User: The target is a DUF2914 domain-containing protein, possibly just one domain of it, and the design is a minibinder.

Target: MKKMWIIFIIFLISCESKEKVTGLVDYATEPVIEDILLAKRIYDGMPQGIADYFYRGDTVNLWILWEESRDTHEITSLWFNPSGNLEDSLTLRIVAGKHLITIFSKPMAMYSDTGEWEIAVFSDGDFKASVIFYLDE

Starting design: MRRRRRRRSREERRRARRRLIREIAEVFRELIELAPRPGEVRAKPLRDPNGEEMYVYAYRRDDGSWTFVALGPAPASPAFAPALR

In silico complex, binder last:
């Protein structure tokens, strides 16, 4: 019996609904991250091979699920190598909506530095989260 | 001539990196508060944990949205020149 259904069920009911609580359901602090993870592949918008350990030649996929976005936002990911240097800066947009998904992907070259990498996520210049992964040869 | 390669702990390197992330966040906020006009680029230099110069840019698009870019050690050529107008 596979346990994958638990993940999908939790994903589908991830939020207590507060609609119908009139007017006061102001989501002023936005966009709110509901989930953020790294995966080896993305299939049909969903992460496969969730991990924090990768090898040279892999593609590292940062997958972000946003609970709600009231406006258009610029989402930026900054990728720091093990020496602490900024290696890449990627920007995508999300529009108004609920349960939006943002995916940043970086193919790791055969010359990429091995060790601890960190990805910092910003929305409109405001820090939202960071995620660490390890790259091996 | 030989640079000493200090072997910092993983924790020390992580702390330095997170300090840089915080500095970048402060620069992004500062550039936004300058309220540049659409089409304008604002930039500020920073130093990474290895002492190398890096640059943080904010570009205001015609629709009022922003593009934020951070680049590692900058090449000598001005990458922003083609976008000025």
């Amino acid at each position: 019996m596979k346990k994958m259904w638990i993940i999908f069920i939790i994903f589908l009911i991830s939020c207590e609904s507060k609609e119908k609580v009139t007017g006061l359901v102001d989501y002023a602090t936005e966009p709110v991250i509901e989930d953020i993870l790294l995966a080896k592949r993305i299939y049909d918008g969903m992460p496969q091979g969730i991990a924090d350990y990768f090898y040279r030649g892999d593609t590292v996929n940062l997958w972000i699920l946003w609970e709600e976005s009231r406006d258009t936002h610029e989402i930026t990911s900054l990728w720091f190598n093990p020496s602490g240097n900024l290696e890449d800066s990627l920007t995508l947009r999300i529009v108004a909506g609920k349960h939006l998904i943002t995916i940043f992907s970086k193919p790791m070259a055969m010359y990429s530095d091995t060790g601890e990498w960190e990805i910092a996520v910003f929305s409109d210049g405001d820090f939202k989260a960071s995620v660490i992964f390890y790259l091996d040869e | 001539m030989r640079r000493r390669r200090r072997r910092r702990s993983r924790e020390e390197r992580r702390r330095a990196r997170r300090r840089l992330i915080r500095e970048i966040a402060e620069v992004f906020r500062e550039l936004i508060e300058l309220a540049p006009r659409p089409g304008e680029v604002r930039a500020k230099p920073l130093r990474d944990p290895n002492g190398e110069e890096m640059y943080v840019y904010a570009y205001r698009r015609d629709d009022g949205s922003w593009t934020f870019v951070a680049l590692g050690p900058a090449p000598a050529s001005p990458a922003f020149a083609p976008a000025l107008r």

How does the design sit?

Advisor: The structures and binding changes here are all computed, and none is measured. The binder's first helix lies across a target sheet. Its Leu20, Ile21, Ile24, Ala25 and Phe28 cover a hydrophobic patch around target Leu78, Phe80, Phe122 and Phe127, while its Arg14, Arg17 and Arg18 pair with target Glu116 and Glu118. The binder's third strand runs alongside target Thr91.

User: Would you expect R17K + R29M + D63L to destabilise the complex?

Advisor: Yes, it is likely destabilised, and the starting design remains the running best. Binder Arg17 bridges target Glu116 and Glu118, Asp63 pairs with target Arg93, and Arg29 grazes target Asp126. The variant cannot be placed reliably, but leucine forfeits a salt bridge, and lysine may not span both glutamates.

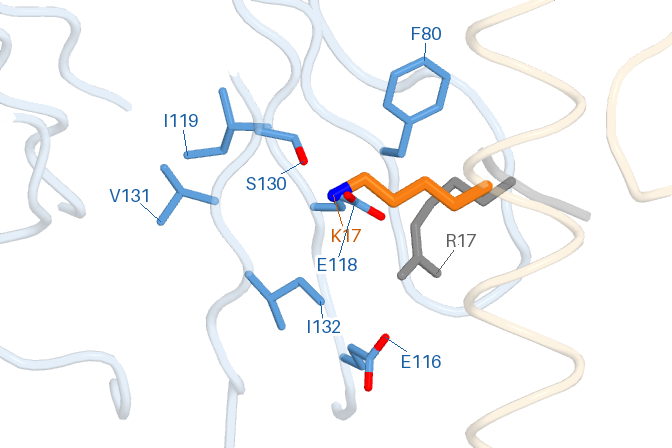
R17K, overlaid on the earlier pose, near target Phe80, Glu116 and Glu118, with the old side chain gray, the new orange and target residues blue. Throughout, dashed lines are the polar contacts of just the one model drawn; the discussion ignores those that don't recur across predictions.

User: True or false: F28W + E52R + F68Y weakens binding.

Advisor: False, predicted binding strengthens, making this the running best. Binder Trp28 keeps phenylalanine's contacts with target Phe122 and Gly125, using a larger ring. Tyr68 adds a hydrogen bond to the backbone of target Asp124, plausibly through its hydroxyl, and its backbone bond moves from target Thr91 to Glu74. Arg52 just reaches target Asn85. Any of these may contribute.

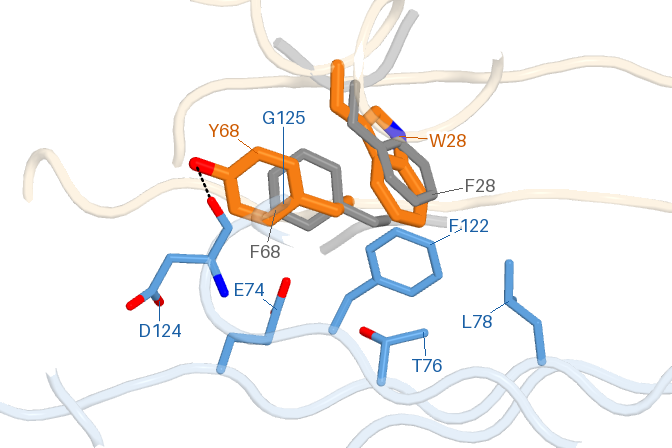
F68Y and F28W with target Glu74, Phe122, Asp124 and Gly125.

User: Give me a call on L20V + R52K + A70L: keep, cut, or indifferent?

Advisor: Cut; predicted binding worsens sharply, with no dependable pose. Binder Leu20 rests on target Phe80, which valine may reach poorly. Ala70 sits against target Leu78 while its backbone bonds to target Ser89, so leucine could crowd the strand. Arg52 has little contact to lose.

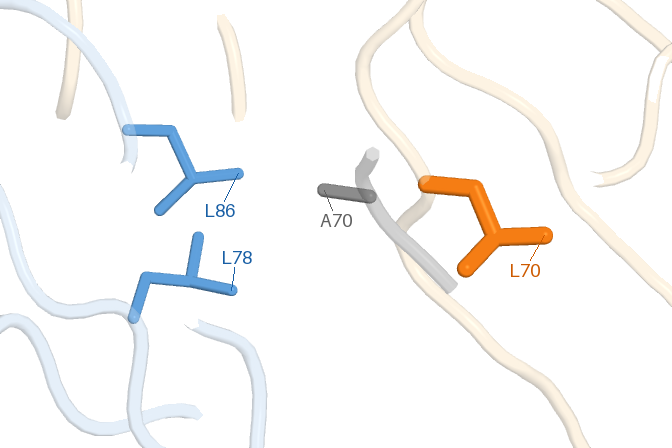
A70L with target Leu78 and Leu86.

User: Is Y68F + G72Y + P78E likely to destabilise the complex?

Advisor: Yes, the prediction is a less stable complex. Without its hydroxyl, binder residue 68 loses the bond to target Asp124, along with its Gly125 contact. Tyr72 gains contact with target Asn85 and Leu86, apparently too little to compensate, and Glu78 makes no lasting contact.

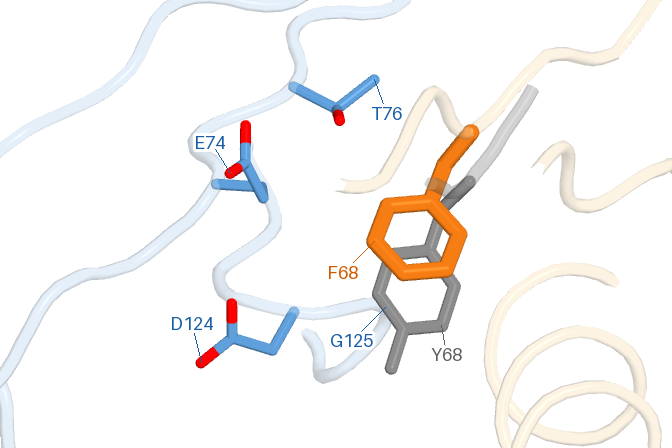
Y68F with target Glu74, Asp124 and Gly125.

User: True or false: I21E + W28T + A70T makes a weaker binder.

Advisor: True, it is predicted to be far weaker, and its placement is uncertain. Binder Ile21 nestles among target Phe80, Ala120, Phe122 and Phe127, a costly place to bury a charge. Threonine also removes Trp28's broad ring and adds a branch at position 70, beside target Leu78.

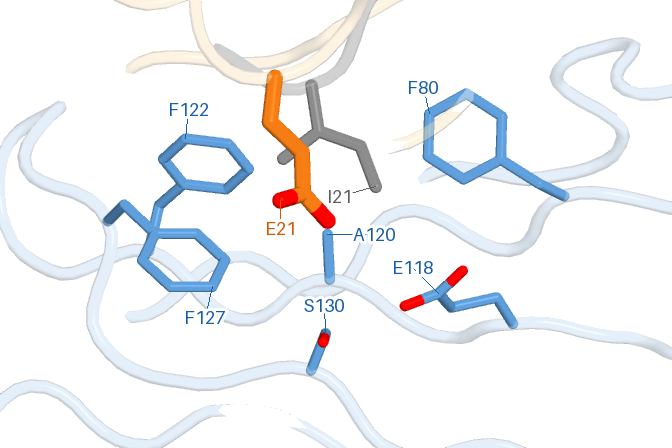
I21E, overlaid on the earlier pose, among target Phe80, Ala120, Phe122 and Phe127.

User: Keep, cut, or indifferent on R15A + W66F?

Advisor: Keep; predicted binding improves, and this becomes the running best. Binder position 15 has no stable target contact, and either ring at 66 only brushes target Glu74. Binder Arg29 gains a salt bridge to target Asp126, but the mutated residues' own contacts don't explain the gain.

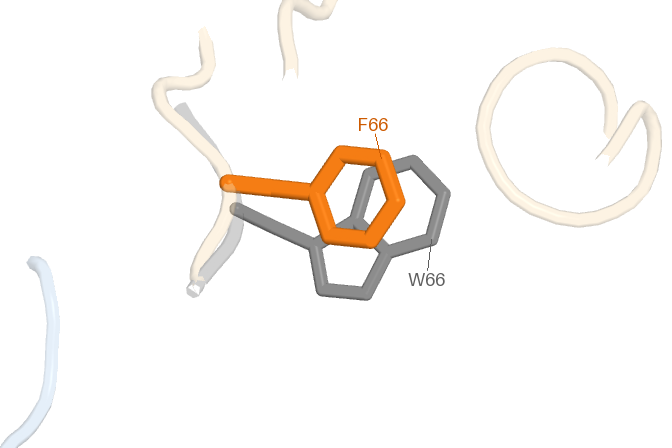
W66F, with no target residue close enough to draw.

User: Would you expect D48N + M54V + V69H to destabilise the complex?

Advisor: No, stability likely stays about the same, so the running best stands. Binder Asn48 bonds to the backbone of target Leu86, Val54 leans on that leucine, and His69 grazes target Thr91. However, binder Asn50 trades its hydrogen bonds to target Ser83 and Asn85 for a backbone bond to Asn85, so gains and losses may cancel.

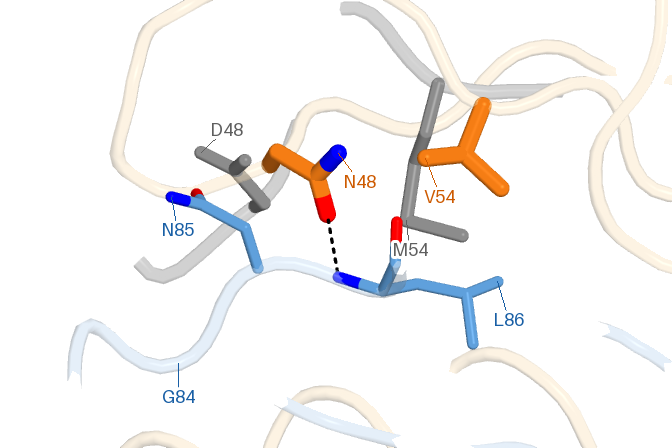
D48N and M54V with target Gly84, Asn85 and Leu86.

User: True or false: D48S + A76D weakens binding.

Advisor: True, computed binding is weaker. Binder Ser48, like the aspartate, only skims the target loop at Asn85, and position 76 makes no lasting contact. Nearby, binder Asn50 loses its bond to target Ser83, though that bond also disappears in the previous variant without a net cost, so the cause is unclear.

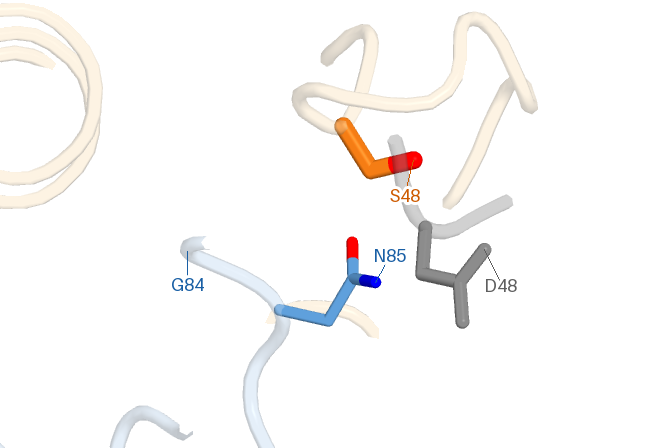
D48S with target Gly84 and Asn85.

User: Your call on I21T + N50H + S77Y?

Advisor: Cut; predicted binding is much worse. Binder Thr21 retains target Ala120 and Phe122 but loses Phe80 and Phe127, suggesting it is too small and polar for this pocket. His50 keeps the bond to target Ser83 but drops the one to Asn85, and Tyr77 adds no stable contact.

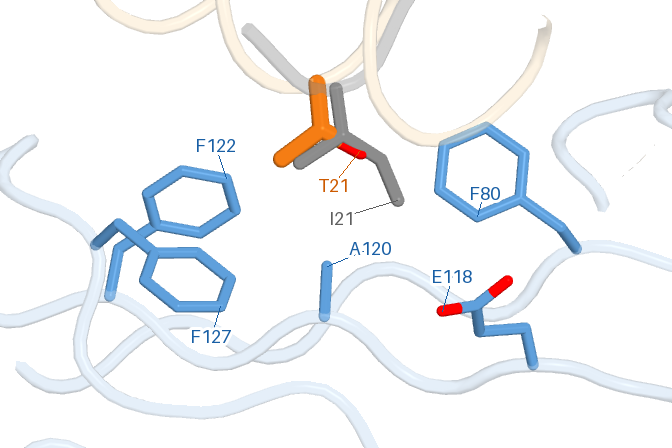
I21T with target Phe80, Ala120, Phe122 and Phe127.

User: Should A25S + G72L destabilise the complex?

Advisor: Yes, it is likely destabilised, despite added contacts. Binder Ser25 stays against target Phe122 and bonds to the backbone of target Gly125, while Leu72 settles against target Leu86. The contacts don't explain the loss, though burying a hydroxyl or replacing a flexible loop glycine may carry a cost.

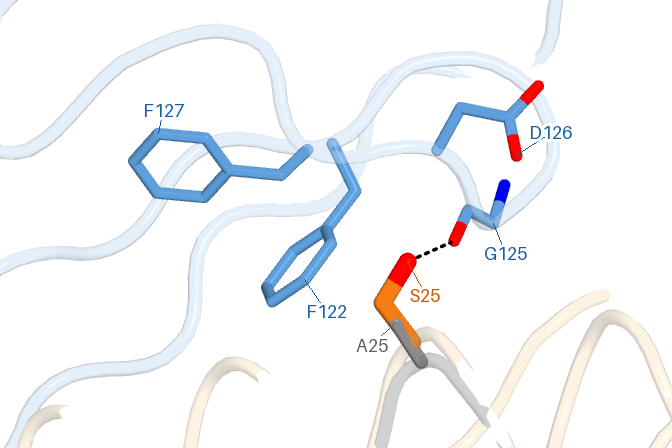
A25S with target Phe122, Gly125 and Asp126.

User: True or false: R2N + V69H + L71A makes a weaker binder.

Advisor: False, it is predicted to bind more strongly and becomes the running best. Binder His69 touches and hydrogen-bonds to target Ser89, where valine has no lasting contact. Ala71 still grazes target Leu86, and Asn2 stays clear. V69H lacks this bond in the earlier, neutral variant, so its value may depend on its neighbours.

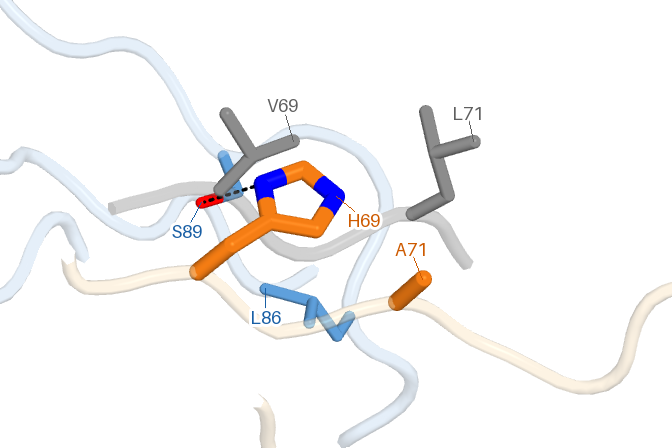
V69H and L71A with target Leu86 and Ser89.

User: Keep, cut, or indifferent on R17Y + R29W?

Advisor: Cut; predicted binding falls steeply, and no trustworthy pose emerges. Binder Arg17 pairs with target Glu116 and Glu118, and Arg29 with target Asp126. Aromatic rings can supply surface but cannot replace those charges, which probably explains the drop.

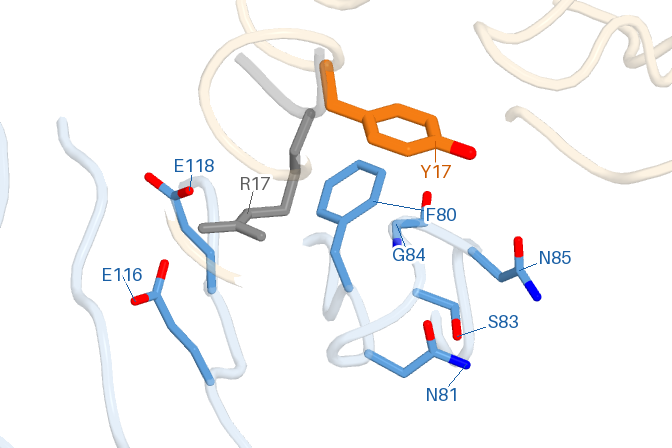
R17Y, overlaid on the earlier pose, near target Phe80, Glu116 and Glu118.

User: Would you expect W28F + R61Y to destabilise the complex?

Advisor: Yes, it is likely destabilised, and greatly. Binder Phe28 keeps target Phe122 and Gly125 but loses the Leu78 contact that tryptophan now makes, and binder Ile21 slips off Phe122. Tyr61 removes a like-charge pairing with target Arg93, but also the salt bridge to target Glu74. Both mutations may contribute.

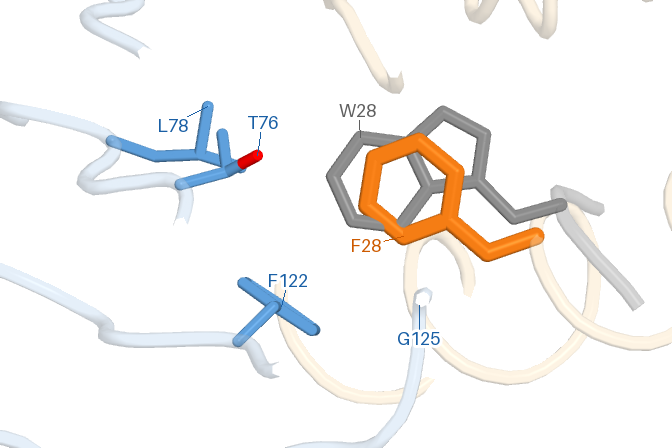
W28F with target Leu78, Phe122 and Gly125.

User: True or false: R10Q + T67I + F80W weakens binding.

Advisor: False, modelled binding strengthens, and this is the new running best. Binder Gln10 skims target Glu116 as arginine does, Ile67 trades contact with target Glu74 for a light touch on Thr91, and the binder's Trp80 makes no stable contact. The benefit may be indirect: binder Trp28 now reaches target Thr76, and Ser65 bonds to target Arg93.

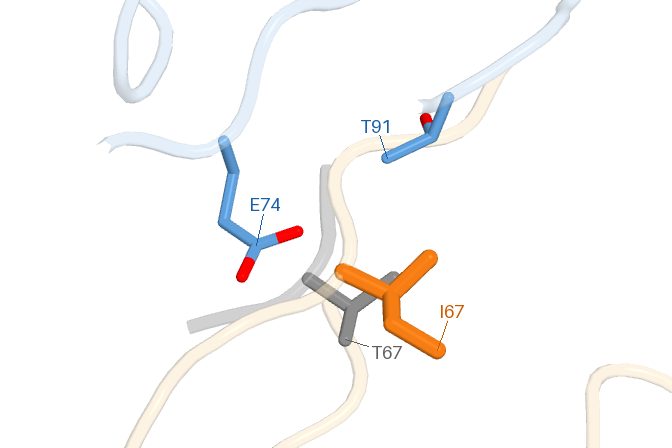
T67I with target Glu74 and Thr91.

User: Give me a call on R61N + Y68F.

Advisor: Cut; predicted binding worsens. Binder Asn61 cannot keep the salt bridge to target Glu74, Phe68 loses the hydrogen bond to target Asp124, and Trp28 leaves target Thr76. Both losses at the mutated positions echo earlier variants, although neither mutation is tested alone.

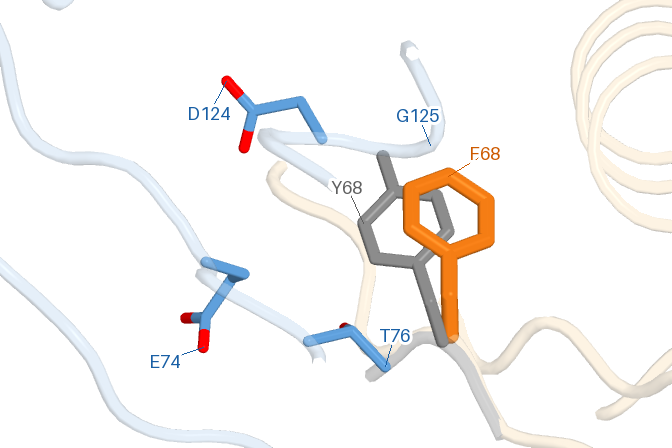
Y68F with target Glu74, Thr76, Asp124 and Gly125.

User: Is L20M + I24F + A70I likely to destabilise the complex?

Advisor: Yes, a large loss of stability is predicted, with no reliable placement. Binder Leu20 lies on target Phe80, Ile24 on target Leu78, and Ala70's backbone bonds to target Ser89. The replacements are all hydrophobic, so shape is the likelier problem, with extra bulk at 24 and 70 perhaps prising the surfaces apart.

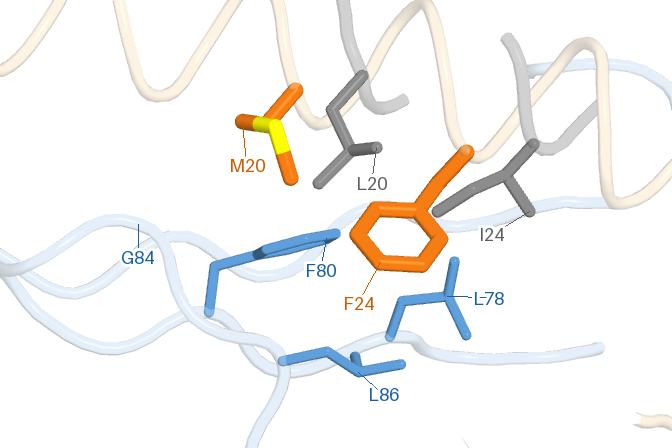
I24F and L20M with target Leu78, Phe80 and Leu86.

User: True or false: R18M + R29I + F66Q makes a weaker binder.

Advisor: True, it is expected to be much weaker. Binder Met18 gives up the salt bridge to target Glu118 for contact with Phe127, and Ile29 loses the bridge to target Asp126. Gln66 still only brushes target Glu74, so the lost charges are the likelier cause.

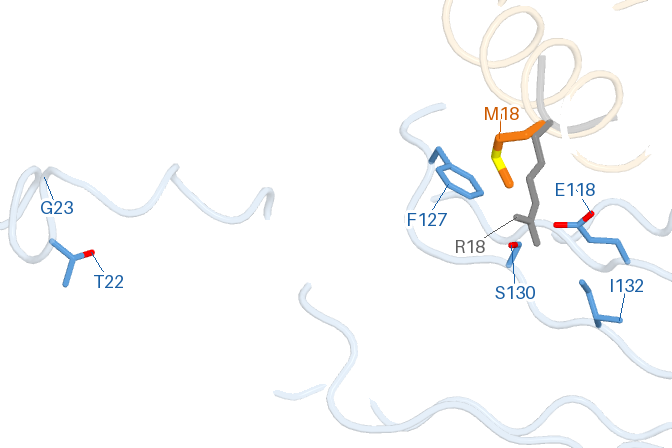
R18M with target Glu118 and Phe127.

User: Keep, cut, or indifferent on R17E + L20I + I67M?

Advisor: Cut; predicted binding is far worse, and the pose is unresolved. Binder Glu17 would face target Glu116 and Glu118, turning attraction into repulsion. Isoleucine at 20 may also fit target Phe80 differently, whereas Ile67 has only a faint touch on target Thr91 to lose.

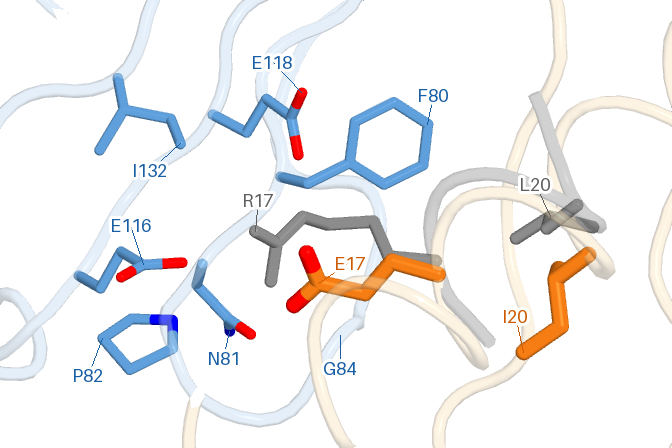
R17E and L20I, overlaid on the earlier pose, near target Phe80, Glu116 and Glu118.

User: Would you expect A25D + P49K + A71R to destabilise the complex?

Advisor: Yes, it is likely destabilised by a wide margin. Binder Asp25 bonds to the backbone of target Phe127, but puts a charge against Phe122 and close to the like-charged Asp126. Binder Ile21 loses target Phe122 and Trp28 loses Thr76, suggesting a disturbed helix fit. Lys49 bonds to target Ser83 as Asn50 lets go, and Arg71 merely skims target Leu86.

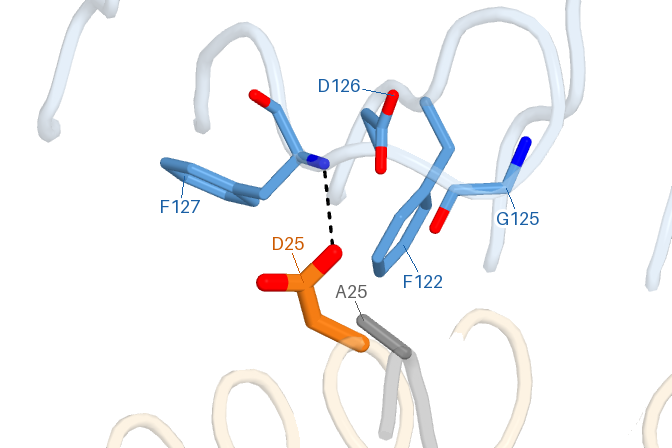
A25D with target Phe122, Asp126 and Phe127.

User: Which design comes out best overall?

Advisor: The one carrying R2N + R10Q + R15A + F28W + E52R + W66F + T67I + F68Y + V69H + L71A + F80W. Its predicted binding is far better than the starting design's, and its interface is modelled with confidence.

Final design: MNRRRRRRSQEERRAARRRLIREIAEVWRELIELAPRPGEVRAKPLRDPNGREMYVYAYRRDDGSFIYHAAGPAPASPAWAPALR

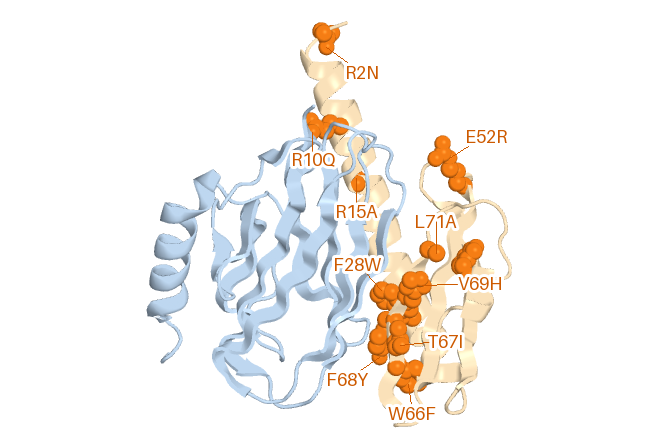
The whole final complex, with the target pale blue, the binder pale orange and side chains that differ from the start as orange spheres.

User: What does this target want from a binder?

Advisor: Mutations come in groups here, so individual preferences are inferences. The predictions favor a closely fitted hydrophobic helix face: binder Leu20 on target Phe80, Ile21 among the target's phenylalanines, Ile24 on target Leu78, a small Ala25 against target Phe122, and a broad Trp28 spanning target Thr76 to Gly125.

Around that core, they favor arginines facing the target's acids: binder 14, 17 and 18 at Glu116 and Glu118, 29 at Asp126, and 61 at Glu74. Along the binder's third strand, they favor Tyr68 bonding to the backbone of target Asp124, and His69 and a small Ala70 bonding to target Ser89.

They disfavor polar or acidic side chains at binder 21 and 25, extra bulk at 24, 70 and 72, a smaller side chain at 28, and replacing the arginines at 17, 18, 29 or 61. An added contact is a poor guide by itself, since several variants gain one and are still predicted to bind worse.